The target is a carrier domain-containing protein from Streptomyces, possibly just one domain of it. The site is a mostly helical surface where a hydrophobic patch lies between acidic residues and an arginine.

Target: MNHTQASSASPLGGTDREAAAGRPAAGAVTGWVVAFLAEILDISPDEIDPTTPLDELGVDSATTLVLCAGLAARFGIPVRPRDVLDHFTADALGRHLAAALPAGV

Starting antibody Fv: VH: QVQLQQSGPRLVRPSQTLSLTCAISGDSINGMYSKWSWIRQSPSRGLEWLGRTYAFLPPRDDYAVSVKSRITVNPDTSRNQFTLQLNSVTPEDTALYYCAREPLNFDRATSYINYWGQGTLVTVSS VL: QSALTQPASVSGSPGQSITISCTGTSSDVERYSYFSWYQQHPDKAPKVLLYEVSKRASGVSSRFSGSKSGNTASLTISGLQAEDQADYHCSSKDSRKLWVFGGGTKLTVL

Co-folded model of the target and the binder:
């Protein structure tokens, strides 16, 4: 699947620390998902347990589609609703998608 | 570059509904990297954030407590614009009204309002 | 009234440094990484200067710097210039992540 070219108002613009952390891509994906959920739920990211099932956090099918599109654009890999359903926590989804990320990002 | 162009009436009678529109160019209202707000400014209250919308999410009740019983902010994705409706206005609602854009960043929590409309001075009087 | 308190006015001469304070007055204003500052010239919309306490927005001069101690954020303008004469607004978020603004500070350049 195509690597994302999204750079305007980019989520990448504010952090140099991502460049230093080549191995912990799972942590970056999980962190992105947690930040997305925190915005959706109107709470602090610190209040989200990344092992809580997404439906218990209020993620429905419409939100799942937005989450998939955002992850695909941000990380440059295809993300399907099944990926979310089969890995139904921020933590599990992050580990699953990190395994699909291109080496040497 | 993102630009916000406002339109709407400048005079509204007490008890009526204030309606303003903000047209967006250089960005899509339903993109997931922006949220859209209304802010007003008066000599007595300074800047006062009123409420926001996320066009890419189901409706939420993201309104300032002071106005939440009277306010609605609605996206119109087909026209790439969003509106403010403020019901039952009084002279205390006289203010300079701005629409505004706030970026979203899911890699880290960042938040600020980076684009503002030109402002619409609305007078509420008999 | 406002959860953020700013002085009503400050003044300085060209070349000097001035500092504008912004103090949270409510327990609802605890997200200290959200402090931001806006400059507003007469008859213009506000323009963001700083966000997340000290980060400069694109195109903003390094003469503008920010800091925080406890619930008080500070905007410092060094090398004061005539065009710095404007209103300055601080903002942060309350516990529900809704924006709150200070009352604003009028800076006069003598």
């Amino acid at each position: 699947m195509n690597h994302t070219q999204a750079s305007s108002a980019s989520p990448l613009g504010g952090t140099d620390r991502e460049a230093a952390a080549g191995r912990p891509a799972a942590g970056a994906v999980t962190g992105w998902v947690v930040a997305f959920l925190a915005e959706i739920l109107d709470i602090s990211p610190d209040e989200i347990d990344p092992t809580t099932p997404l439906d218990e956090l209020g993620v429905d099918s419409a939100t799942t589609l937005v989450l998939c599109a955002g992850l695909a654009a941000r990380f440059g890999i295809p993300v399907r609703p099944r990926d979310v359903l089969d890995h139904f926590t921020a933590d599990a989804l992050g580990r699953h998608l990190a395994a699909a990320l291109p080496a040497g990002v | 570059q993102v630009q916000l162009q406002q339109s709407g009436p400048r005079l509204v009678r007490p008890s009526q509904t204030l309606s303003l529109t903000c047209a967006i160019s250089g960005d899509s209202i339903n993109g997931m990297y922006s949220k859209w707000s209304w802010i007003r400014q008066s000599p007595s209250r300074g800047l006062e954030w009123l409420g926001r919308t996320y066009a890419f999410l189901p409706p939420r009740d993201d309104y300032a407590v002071s106005v939440k019983s009277r306010i609605t902010v609605n996206p119109d994705t087909s026209r790439n614009q969003f509106t403010l409706q403020l019901n039952s206005v009084t002279p205390e609602d006289t203010a300079l009204y701005y629409c505004a854009r706030e970026p979203l960043n899911f890699d880290r929590a960042t938040s600020y309002i980076n684009y503002w409309g030109q402002g619409t001075l609305v007078t509420v009087s008999s | 009234q406002s959860a953020l308190t700013q002085p009503a006015s400050v003044s300085g001469s060209p070349g000097q440094s001035i500092t504008i304070s912004c103090t949270g007055t409510s327990s609802d204003v605890e997200r200290y990484s959200y402090f931001s500052w806006y400059q507003q010239h007469p008859d213009k919309a506000p323009k963001v200067l700083l966000y997340e306490v000290s980060k400069r927005a694109s195109g903003v001069s390094s003469r503008f710097s920010g800091s925080k101690s406890g619930n008080t954020a500070s905007l410092t303008i060094s090398g004061l210039q005539a065009e710095d004469q404007a209103d300055y607004h601080c903002s942060s978020k309350d516990s529900r992540k809704l924006w709150v603004f200070g009352g604003g500070t009028k800076l006069t350049v003598l």

All structures and binding outcomes here are computer predictions, not measurements. Numbering is sequential along each chain; binder residues are marked HC (heavy chain) or LC (light chain), and unmarked residues are the target's.

At the start, HC Met32, HC Phe56, HC Leu57 and HC Phe106 cover the hydrophobic patch. HC Lys35 forms a salt bridge with Glu39, HC Arg52 and HC Arg60 with Asp42, and HC Asp107 with Arg74. This design is the first incumbent, the running best against which each mutant is built and judged.

HC R101H is strongly disfavored by the calculation. The CDR-H3 arginine has no steady contact with the target, yet with histidine the complex cannot be modelled reliably. The contacts do not explain this, though the arginine may support the loop's shape.

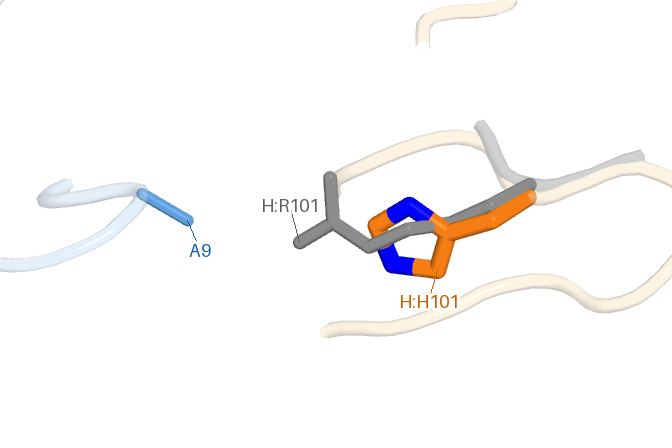
HC R101H overlaid on the incumbent's pose near Ala9, with the old side chain gray, the new one orange and the target blue. Dashes in these pictures mark polar contacts in a single prediction; the description keeps to bonds found in a majority of the models.

With HC M32Y/R108H, predicted affinity falls. In CDR-H1, HC Met32 lies against Trp32, Phe36 and Gly70; the tyrosine meets Val66 and Ala69 instead, in a shifted pose that brings HC Tyr33 onto Ala73. HC position 108 makes no steady contact either way. A flexible methionine may fit beside the target's aromatic rings better, but neither change is tested alone.

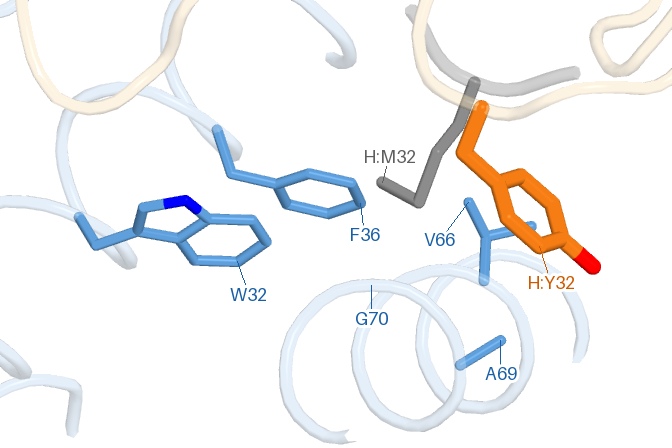
HC M32Y with target Trp32, Phe36, Val66, Ala69 and Gly70.

HC L104Y is predicted to be very harmful. The CDR-H3 leucine rests against Glu39, and the mutant has no dependable binding pose. Perhaps this spot lacks room for a longer, rigid side chain.

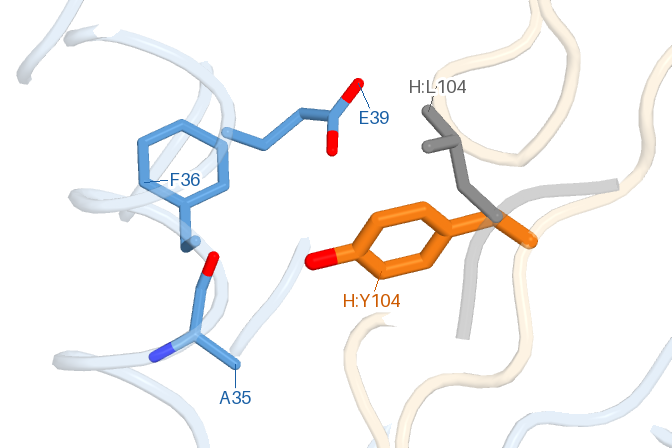
HC L104Y overlaid on the incumbent's pose, with target Ala35, Phe36 and Glu39.

HC L57F is favored by the calculation and becomes the incumbent. The CDR-H2 leucine touches Ile40, whereas phenylalanine reaches Ala62, Thr63 and Val66. As the pose adjusts, HC Pro58 takes over at Ile40 and HC Arg60 settles against Asp42, although HC Tyr54 loses its hydrogen bond and packing with Glu39. The ring probably helps by covering a helix face made of small side chains.

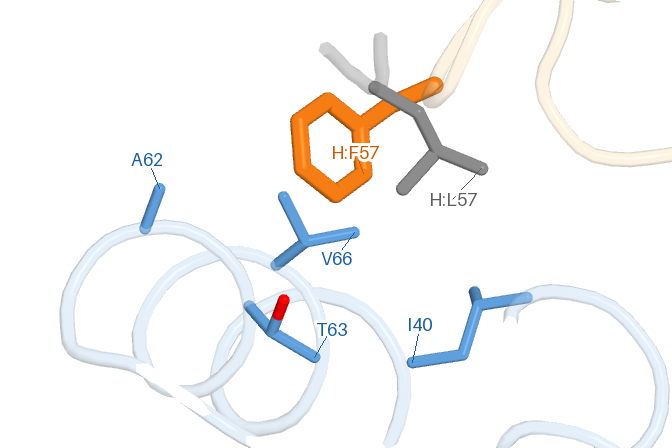
HC L57F with target Ile40, Ala62, Thr63 and Val66.

For HC F57L/F106Y, predicted affinity falls sharply. The restored leucine returns to Ile40, while the CDR-H3 tyrosine keeps Trp32, Phe36 and Glu39 but loses Ala35. The pose moves, breaking hydrogen bonds from HC Arg60 to the Glu39 backbone and from LC Lys97 to the Ile43 backbone. Undoing a helpful change presumably accounts for part of the loss.

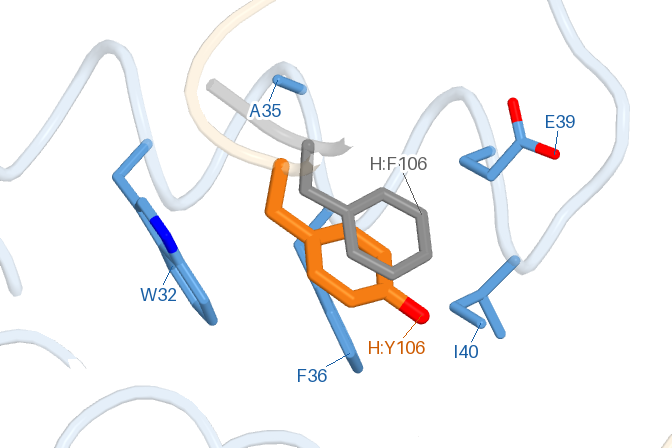
HC F106Y in the double mutant, with target Trp32, Ala35, Phe36, Glu39 and Ile40.

HC F106Y alone is strongly disfavored as well. Phenylalanine nestles among Trp32, Ala35, Phe36 and Glu39, and adding just a hydroxyl leaves no trustworthy pose. That suggests a snug, largely nonpolar seat where a polar group is costly to bury.

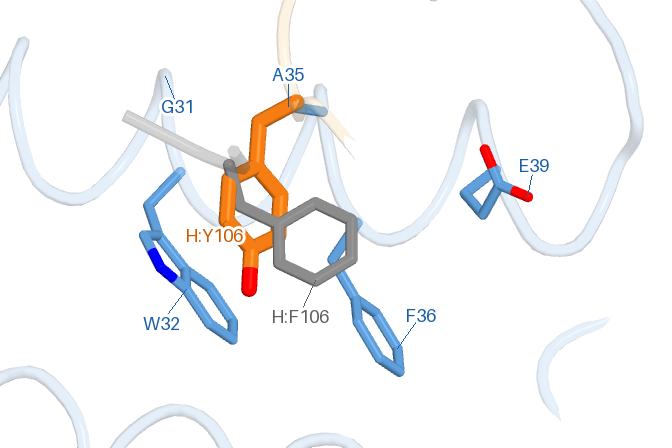
HC F106Y overlaid on the incumbent's pose, with target Gly31, Trp32, Ala35, Phe36 and Glu39.

HC F56T brings a large drop in predicted affinity. This CDR-H2 phenylalanine leans on Val66, and the threonine mutant cannot be placed with confidence. A short, partly polar side chain likely covers the valine poorly.

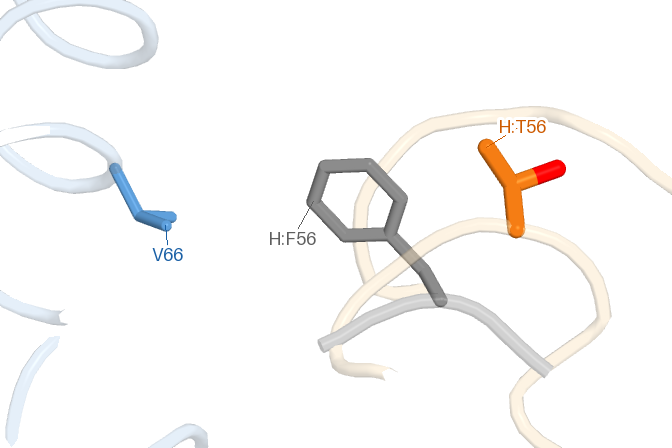
HC F56T with target Val66.

HC N114D is predicted to be harmless but no real help, so the incumbent stays. The pose shifts, but neither side chain at this CDR-H3 position steadily touches the target.

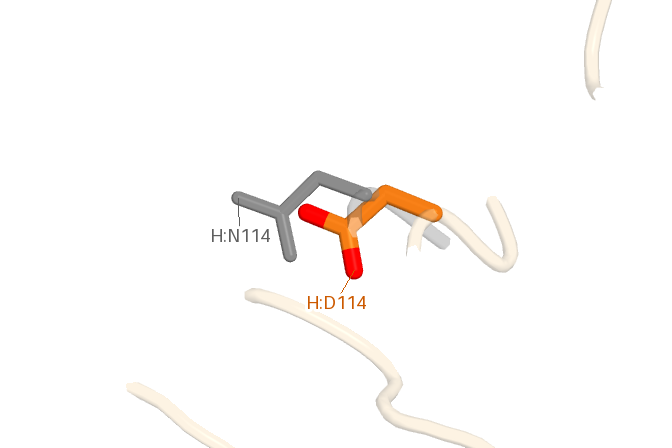
HC N114D, with no target residue close enough to draw.

HC F56H is heavily disfavored by the calculation. Histidine keeps a ring where phenylalanine meets Val66, yet no convincing pose emerges. Taken with threonine, this implies that the position needs hydrophobic bulk, which a smaller, polar ring does not supply.

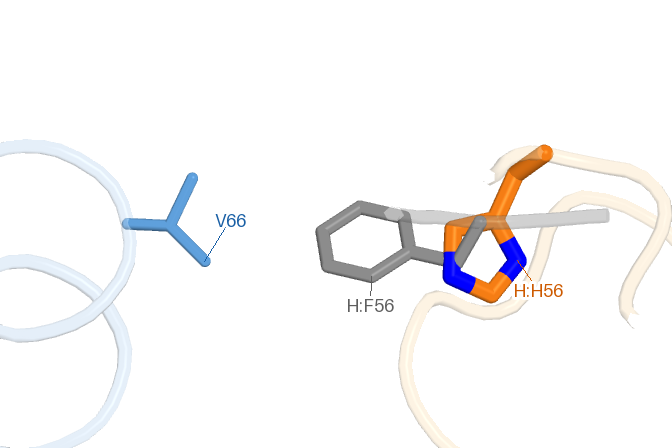
HC F56H overlaid on the incumbent's pose, with target Val66.

With HC Y33D/N114D, predicted affinity rises, and both changes are carried forward. Neither position has a steady target contact before or after. In the adjusted pose, HC Tyr54 regains its hydrogen bond and packing with Glu39, HC Met32 trades Trp32 for Val66, and HC Pro58 leaves Ile40. Since HC N114D alone is neutral, HC Y33D seems to matter, by itself or in combination, perhaps through CDR-H1 shape or longer-range electrostatics.

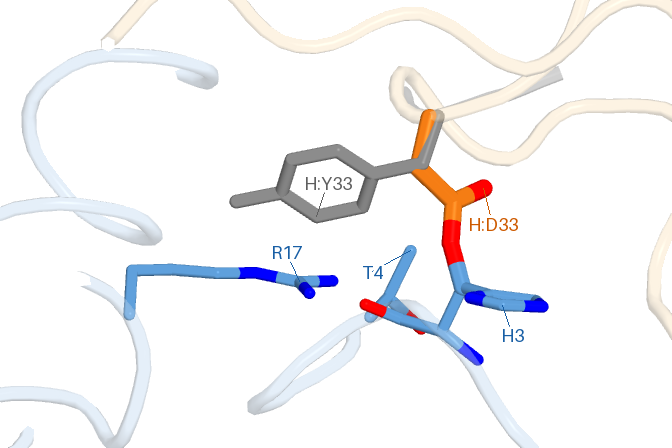
HC Y33D with target His3, Thr4 and Arg17, the old binder overlaid on the new pose.

HC Y54H/D107W is predicted to be harmful. Histidine gives up the tyrosine's hydrogen bond to Glu39 and its packing against Glu39 and Ile40. Tryptophan replaces the Arg74 salt bridge with packing against Pro24, Ala28, Trp32, Arg74 and Phe75, in a different pose. Touching more of the target evidently does not make up for what this pair loses.

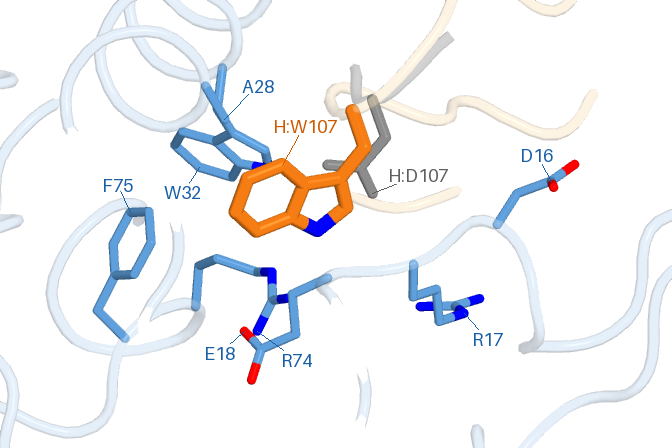
HC D107W in the double mutant, with target residues including Ala28, Trp32, Arg74 and Phe75.

HC D107W by itself makes predicted affinity fall steeply. The aspartate both rests against Arg74 and pairs with its charge, while the tryptophan mutant has no reliable pose. Lost charge, added bulk or both could be responsible.

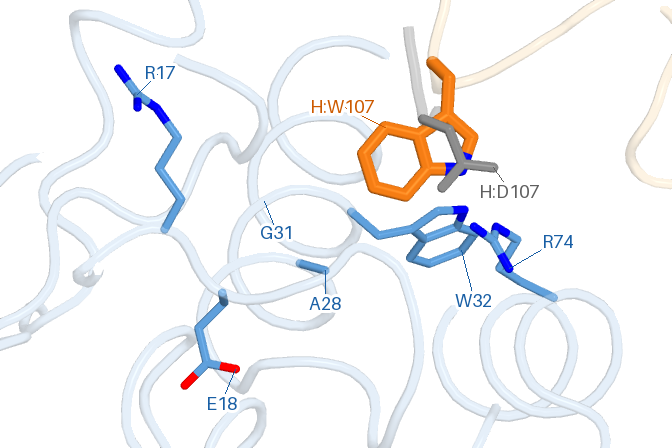
HC D107W with target Arg17, Glu18, Ala28, Gly31, Trp32 and Arg74.

HC P103I is predicted to be helpful and joins the incumbent. Neither proline nor isoleucine steadily contacts the target, so the effect looks indirect, possibly from freeing the CDR-H3 backbone. As the pose shifts, HC Phe56 gains Phe36, HC Pro58 returns to Ile40, and HC Arg60 adds a salt bridge with Glu39. In exchange, HC Met32 leaves Val66, and HC Tyr54 loses its Glu39 hydrogen bond and its Ile40 contact.

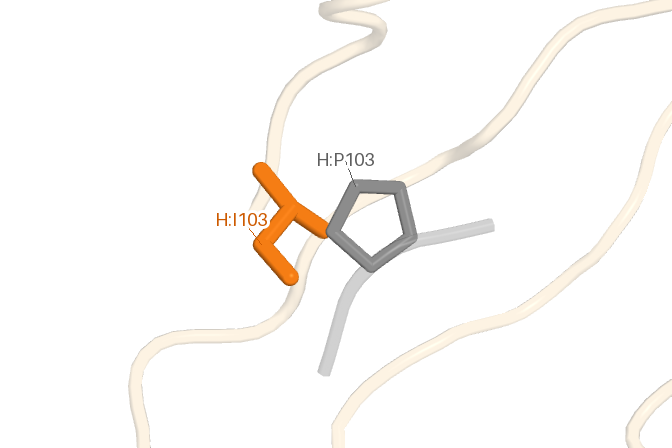
HC P103I, with no target residue close enough to draw.

HC D107S/LC K97H is strongly disfavored. Serine offers Arg74 a hydrogen bond in place of the salt bridge. In CDR-L3, histidine only grazes Ser44 and Pro45, where lysine hydrogen-bonds to the Ile43 backbone. Both swaps plausibly weaken a polar anchor, but their effects cannot be separated.

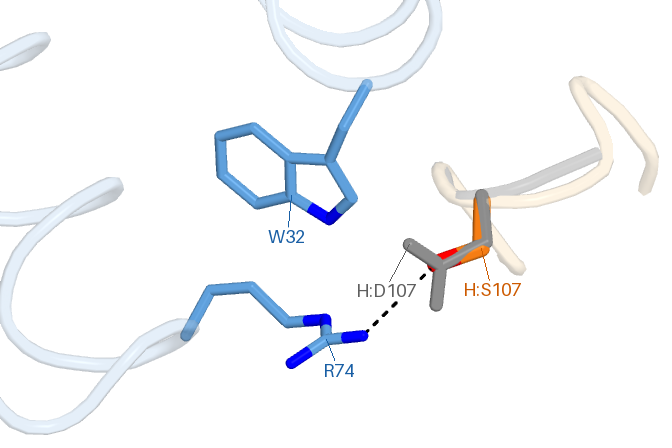
HC D107S with target Trp32 and Arg74, the old binder overlaid on the new pose.

HC Y54N/R60K lowers predicted affinity. Asparagine loses the tyrosine's contact with Glu39; lysine keeps the salt bridges to Glu39 and Asp42 but lacks arginine's hydrogen bond to the Glu39 backbone. HC Met32 gains Trp32, Ala73 and Arg74, while HC Phe56 slips off Ile40 and HC Phe57 off Ala62 and Val66. Either change could be unseating CDR-H2.

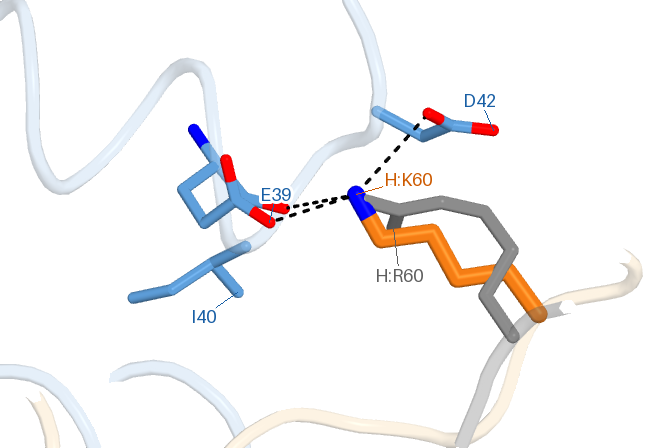
HC R60K with target Glu39, Ile40 and Asp42.

The best design overall is HC Y33D/L57F/P103I/N114D with the LC unchanged. It is strongly favored over the start, and its interface is modelled with confidence.

Final design: VH: QVQLQQSGPRLVRPSQTLSLTCAISGDSINGMDSKWSWIRQSPSRGLEWLGRTYAFFPPRDDYAVSVKSRITVNPDTSRNQFTLQLNSVTPEDTALYYCAREILNFDRATSYIDYWGQGTLVTVSS VL: QSALTQPASVSGSPGQSITISCTGTSSDVERYSYFSWYQQHPDKAPKVLLYEVSKRASGVSSRFSGSKSGNTASLTISGLQAEDQADYHCSSKDSRKLWVFGGGTKLTVL

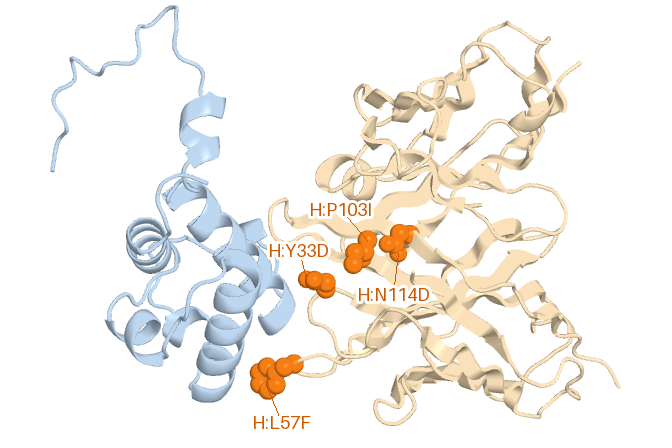
The final complex, with the target pale blue, the binder pale orange and side chains that differ from the start as orange spheres.

Against this target, the predictions favor a hydrophobic center built from phenylalanines: HC Phe106 against Trp32, Ala35 and Phe36, HC Phe56 against Phe36, Ile40 and Val66, and HC Phe57 against Ala62 and Val66. HC Leu104 and, less certainly, HC Met32 are worth keeping beside them.

Around that center, the favored design matches charges, with HC Asp107 at Arg74, HC Lys35 at Glu39, and HC Arg60 at Glu39 and Asp42. HC Tyr54 rests on Glu39 and LC Lys97 hydrogen-bonds to the Ile43 backbone, though of these polar residues only HC Asp107 is changed in isolation. Away from direct contact, the calculation prefers HC Arg101, HC Ile103 and the HC Asp33/Asp114 pair. It argues against small or polar replacements for HC Phe56, tyrosine at HC 104 or 106, and trading the charge of HC Asp107 for bulk.